# Side-chain preferences of a minibinder against a phosphomevalonate dehydratase small subunit-like domain

An isoleucine near the end of a helix is the most distinctive residue of this site, with binder side chains converging on it from both sides. It belongs to the target, a bacterial phosphomevalonate dehydratase small subunit-like domain-containing protein. All structures and binding outcomes described here are computed predictions, with no affinity measurements behind them.

Target sequence: MTAPQAAETFACHKISGGAASGEVLFSQDDICFYLCDPETGQVIEDGHCLHGVSVSGKILVFPSGKGSSVVQTDGLYQLAMRGNAPKAVVVQHPDTVLVATCIILDVPMVDRVEAAFYEQVKTGDTVQVDASSGVIQLIGRA

Starting design, a minibinder of 66 residues: SMNYDWEEVEEAAKREYGDNYEDLKNGMIEILDDLEDPSNPFSEETKRDMLRRFIRFFRRLRRKLQ

That isoleucine, the target's I104, meets binder residues M28, M50, R53, F54 and F57. The binder's helix 2 runs past target residues T96, V99 and A100 toward S69 and V70, while helix 3 covers the target's Y77. At one edge, helix 1 and the following loop approach the target's H13–I15 strand and R112. Each design below changes the baseline, meaning the best design so far, and is compared with it.

## Helix 2 and the binder's loops

The change D23L, in helix 2, is predicted to improve binding. The aspartate lies against the target's T96 and V99, whereas the leucine keeps T96 and reaches P94 in place of V99. Elsewhere, binder I31 loses contact with T73. This largely nonpolar patch probably suits a hydrocarbon side chain better than a carboxylate, which is costly to remove from water. The design becomes the baseline.

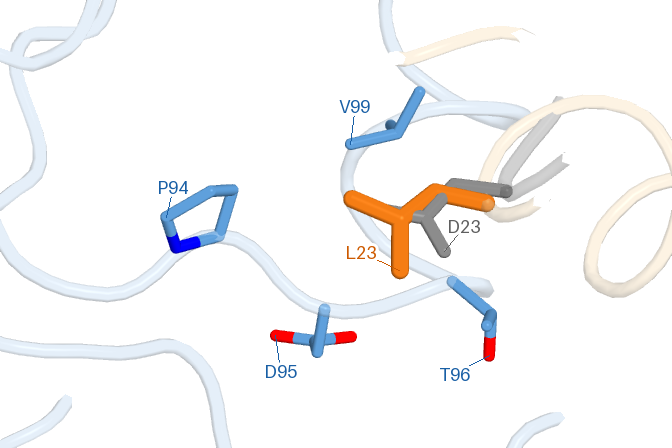
D23L beside target residues P94, D95, T96 and V99, with the old side chain in gray, the new one in orange and the target in blue. The close-ups each come from a single predicted structure, whose polar contacts are dashed; some don't hold up in repeat predictions, and the text doesn't count them.

With M2L, near the binder's N-terminus, the modelled interface is essentially unchanged. Neither methionine nor leucine makes lasting contact with the target, so the exchange has little to act on. M2 stays.

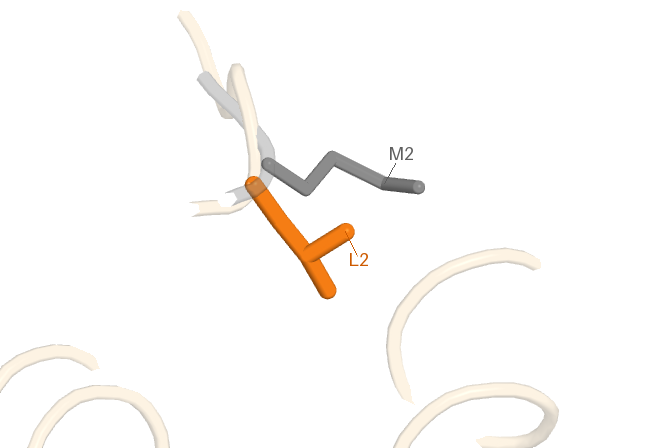
M2L, with no target residue close enough to be drawn.

P41I, in the loop between helices 2 and 3, is predicted to impair binding. Proline grazes the target's V70, but isoleucine has no consistent partner, and binder E30 loses its hydrogen bond to S69. Proline restricts the backbone and may help hold this loop in shape. It is retained.

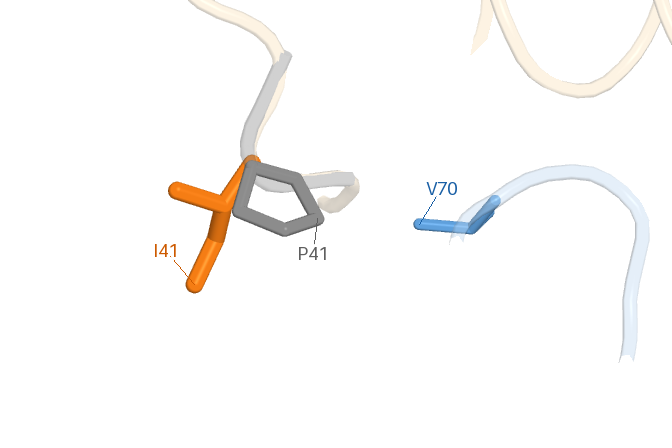
P41I near the target's V70.

## The edge beside the target's strand

When E16K is made in helix 1, the modelled interface deteriorates sharply. Both side chains only brush the target's K14. Binder N20, L23 and E30 gain contacts with I15, V99 and V97 respectively, although E30 loses its hydrogen bond to S69. These shifts hardly explain so large an effect. A plausible cause is that the change replaces attraction to K14 with repulsion. E16 stays.

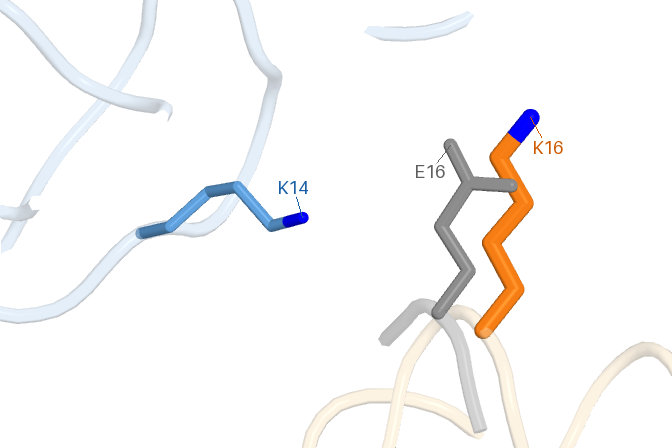
E16K next to the target's K14.

N20T, at the start of helix 2, is predicted to improve binding. Asparagine hydrogen-bonds to the backbone of the target's K14. Threonine gives up that bond for light contact with H13, K14, I15 and V99, and binder L23 now reaches V99 as well. The compact, branched side chain may let this end of the helix settle more closely, outweighing the lost bond. The baseline now carries D23L and N20T.

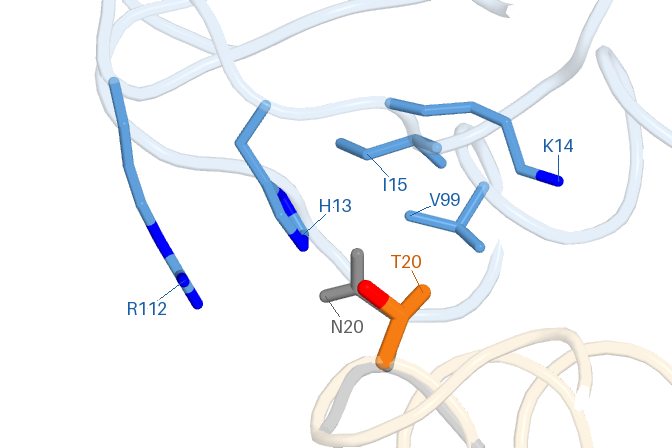
N20T among target residues H13, K14, I15, V99 and R112.

## The surface around V70 and T96

The loop change N40S leaves predicted binding about where it was. Asparagine rests against the target's V70, which the shorter serine only skims, while a salt bridge appears far away between binder E16 and the target's K14. Either small polar residue seems acceptable here, and N40 is kept.

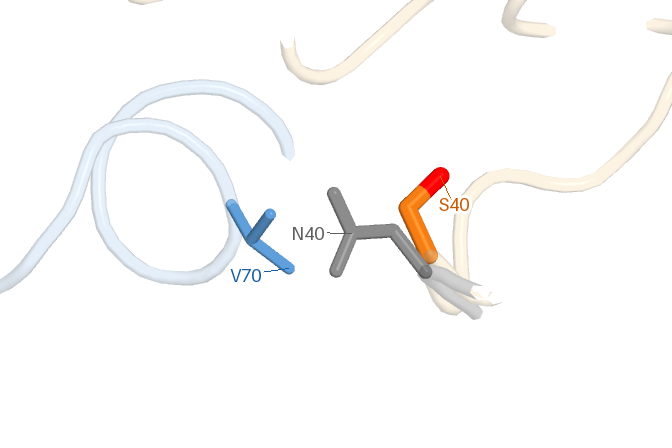
N40S beside the target's V70.

N26K, in helix 2, also makes no appreciable difference to the modelled interface. Both residues lie against the target's T96, and the added positive charge finds no partner. The baseline stands.

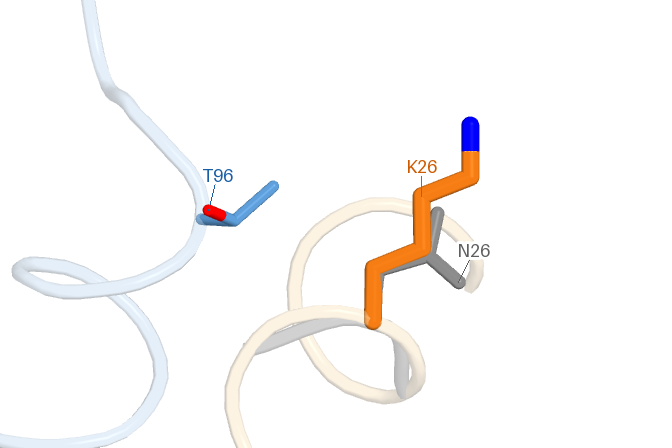
N26K against the target's T96.

## Helix 3 and the flanks of the interface

Together, T20V, L23D and R53Y are predicted to impair binding. V20 rests on the target's I15, but the aspartate at 23 gives up P94. In helix 3, Y53 adds Y77 to the arginine's contacts with I104 and L105. Binder M50 trades I104 for T73, and N26 leaves T96. Reversing the favorable D23L is a likely contributor, although this design cannot separate the changes. None is kept.

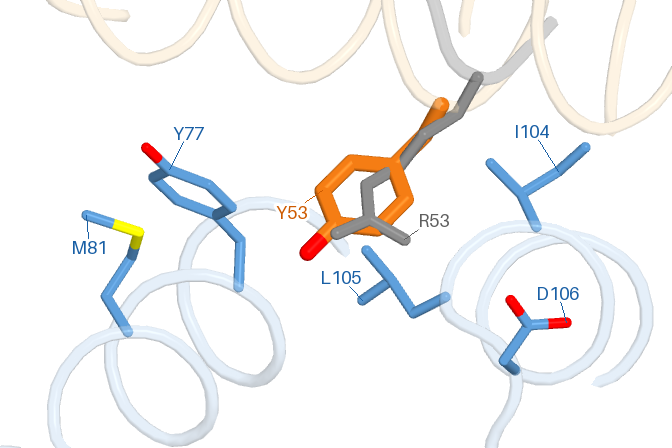
R53Y with target residues Y77, M81, I104, L105 and D106.

The modelled interface holds roughly steady with F54I, in helix 3. Isoleucine meets the target's I104 just as phenylalanine does, though binder F57 loses its own contact with that residue. An aromatic ring therefore appears dispensable at 54. The baseline keeps phenylalanine.

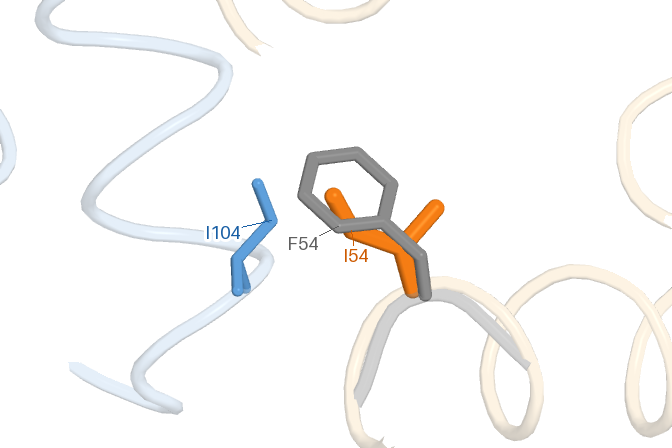
F54I against the target's I104.

A design combining D19Q, E30Y and F54L is predicted to impair binding severely. Q19 replaces a salt bridge to the target's R112 with a hydrogen bond, and Y30 only grazes S69, T96 and V97, where glutamate sat firmly against S69. L54 keeps I104, but F57 loses it. New links from binder D34 to the V70 backbone and from R60 to D106 do not compensate. The bulky tyrosine may fit poorly by S69, but no change is isolated, and all are discarded.

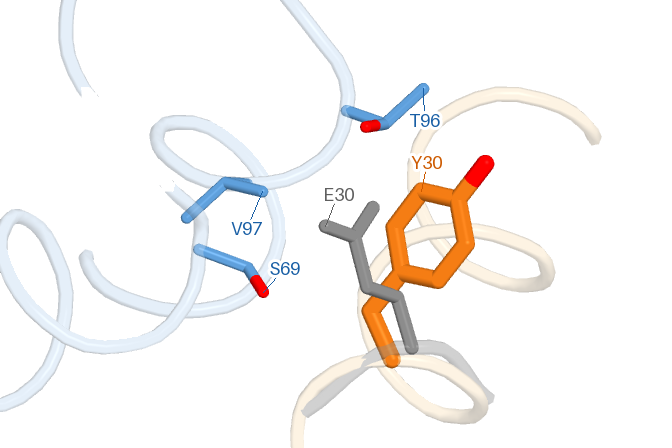
E30Y near target residues S69, T96 and V97.

With F57I, further along helix 3, the modelled interface deteriorates. Isoleucine still touches the target's I103 and I104, and binder R56 gains a salt bridge to D106, while E30 loses contact with S69. The broader phenyl ring may cover the isoleucine pair more completely, a difference that the identity of the partners alone would not reveal. F57 stays.

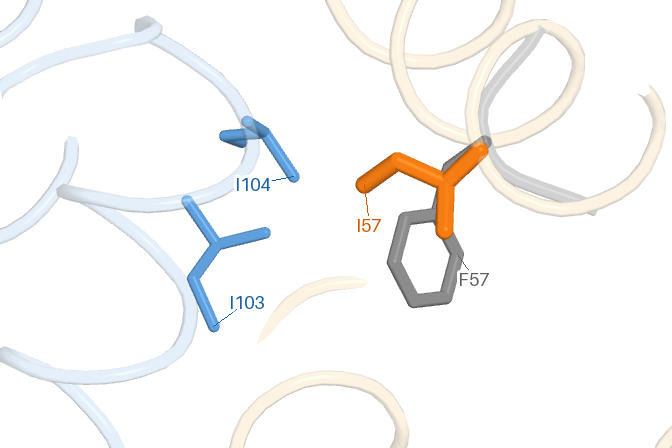
F57I beside the target's I103 and I104.

D19S, in the loop before helix 2, has little effect on predicted binding. The salt bridge to the target's R112 gives way to hydrogen bonds with H13 and R112. A short, neutral polar side chain can apparently stand in for the charge, but with nothing gained, D19 remains.

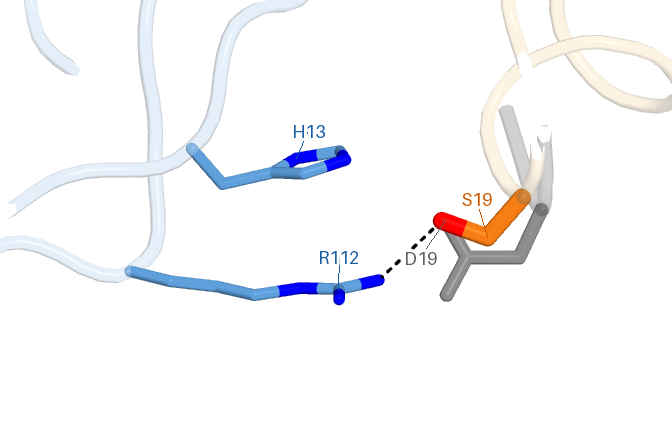
D19S with the target's H13 and R112.

## The face running from P94 to L105

The modelled interface improves when N26L, F54I and L61M are made together. L26 takes over the asparagine's contact with the target's T96, and I54 stays on I104. Neither leucine nor methionine at 61, in helix 3, engages the target consistently. Binder I31 gains I104 as F57 loses it. Leucine may suit the methyl group of T96 and favors a helix more than asparagine does, but the benefit cannot be assigned to one change, and F54I alone was neutral. All three enter the baseline.

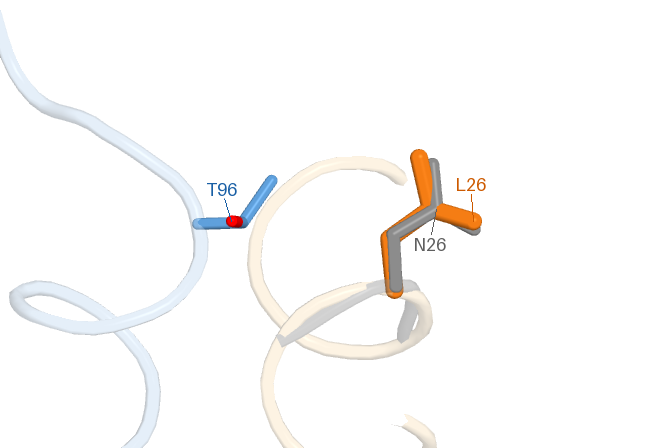
N26L against the target's T96.

L23A, T46S and I54F in combination are predicted to impair binding. Alanine keeps the target's T96 but cannot reach P94 or V99. In helix 3, S46 still meets Y77 but lacks the threonine's hydrogen bond to Q78. F54 contacts I104, while binder I31 shifts from I104 to T73 and M50 also leaves I104. R53 gains a hydrogen bond to the I104 backbone and a salt bridge to D106, yet these seem not to make up for the thinner nonpolar cover. The baseline is unchanged.

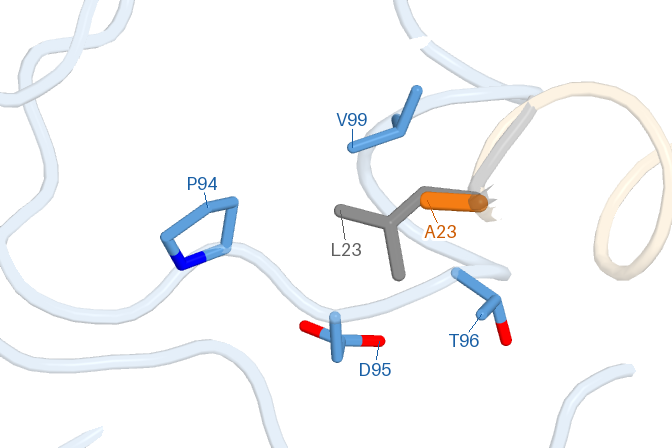
L23A with target residues P94, D95, T96 and V99.

L23D on its own causes the modelled interface to deteriorate greatly. Aspartate retains the target's T96 and V99 but loses P94, and the backbone hydrogen bond between binder E16 and the target's K14 disappears. This isolated reversal supports the inference that the patch prefers a sizeable nonpolar residue. The nearby D95 of the target may also repel a carboxylate. L23 stays.

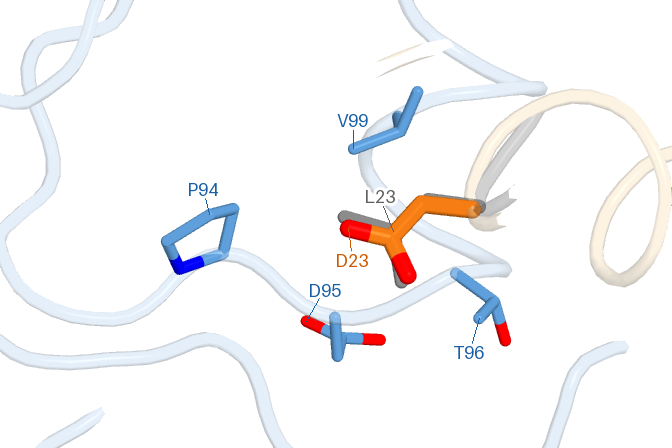
L23D with target residues P94, D95, T96 and V99.

A large loss of predicted binding likewise follows L23D, R53Y and M61V together. D23 again lacks P94, and V61, like methionine, stays clear of the target. Y53 extends to Y77 and M81 while keeping I104 and L105; binder M50 gains T73 and I31 loses I104. Since L23D alone is so damaging, the result says little about the other changes beyond their failure to rescue it. The design is set aside.

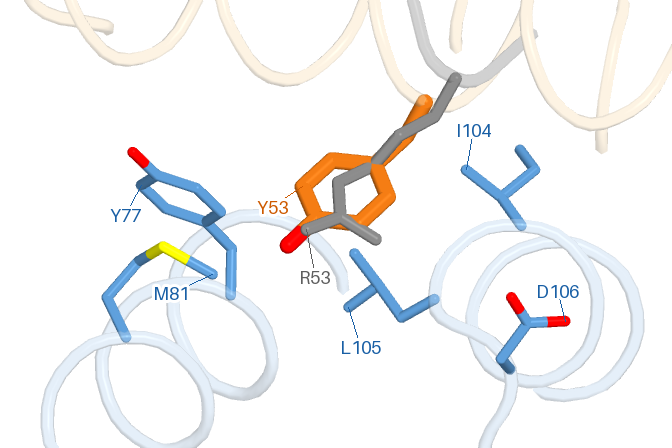
R53Y among target residues Y77, M81, I104, L105 and D106.

With L23N, G27L and M50W, the modelled interface deteriorates markedly. N23 retains only T96 of the leucine's partners. Glycine at 27, in helix 2, lies lightly against the target's T96, V97 and A100, whereas leucine contacts S69, A100 and I104. W50 keeps Y77 and L105 but exchanges I104 for T73. The binder shifts on the target: R56 and R60 form salt bridges to D106, while E16 loses its bond to K14 and D19 its bonds to H13 and R112. Added bulk at 27 and 50 may force this movement, though the changes are not separated. None is adopted.

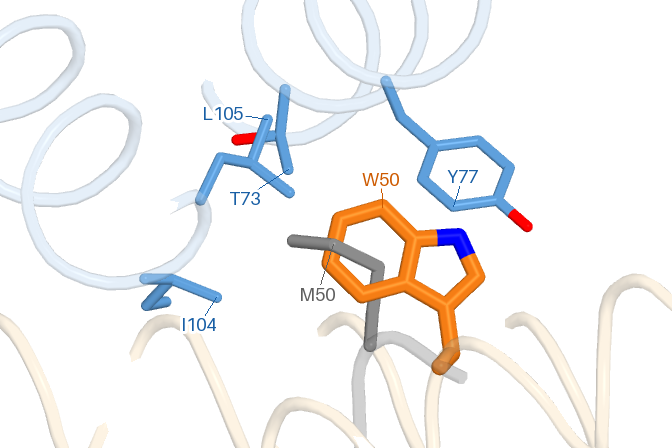
M50W with target residues T73, Y77, I104 and L105.

## What the target asks of a binder

The best design overall carries N20T, D23L, N26L, F54I and L61M. It is predicted to bind far better than the starting design, and its interface is modelled with confidence.

Final design: SMNYDWEEVEEAAKREYGDTYELLKLGMIEILDDLEDPSNPFSEETKRDMLRRIIRFFRRMRRKLQ

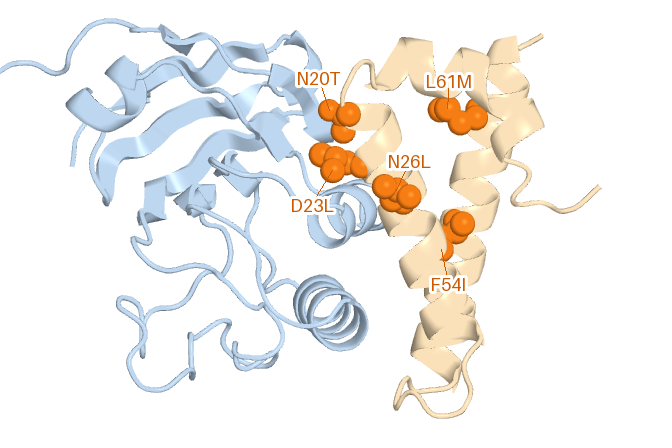
The final complex, with the target in pale blue, the binder in pale orange and the side chains that differ from the start as orange spheres.

The predictions favor a continuous nonpolar face over the target's P94–L105 stretch. The clearest preference is for leucine at binder position 23, covering P94, T96 and V99, with L26 alongside on T96. Binder L24, M28, I31, M50, R53 and I54 cover the surface formed by A100, I103, I104 and L105. Position 54 accepts isoleucine or phenylalanine, while 57, beside I103, favors phenylalanine over isoleucine.

Around this core, the predictions favor glutamate over lysine at 16 near the target's K14, a short polar residue at 19 for H13 and R112, threonine at 20 against I15, and proline at 41. The best design also retains binder E30 and D34 bonded to S69, F42 on V70, and T46 and D49 bonded to Q78 and Y77, although none of these is varied alone.

The changes to avoid are aspartate at 23, a positive charge facing K14, and isoleucine at 41 or 57. Alanine or asparagine at 23 and bulkier residues at 27, 30 and 50 are also suspect, though tested only in combination. New salt bridges to the target's D106 appear only in designs predicted to bind less well, and seem a poor substitute for a close nonpolar fit.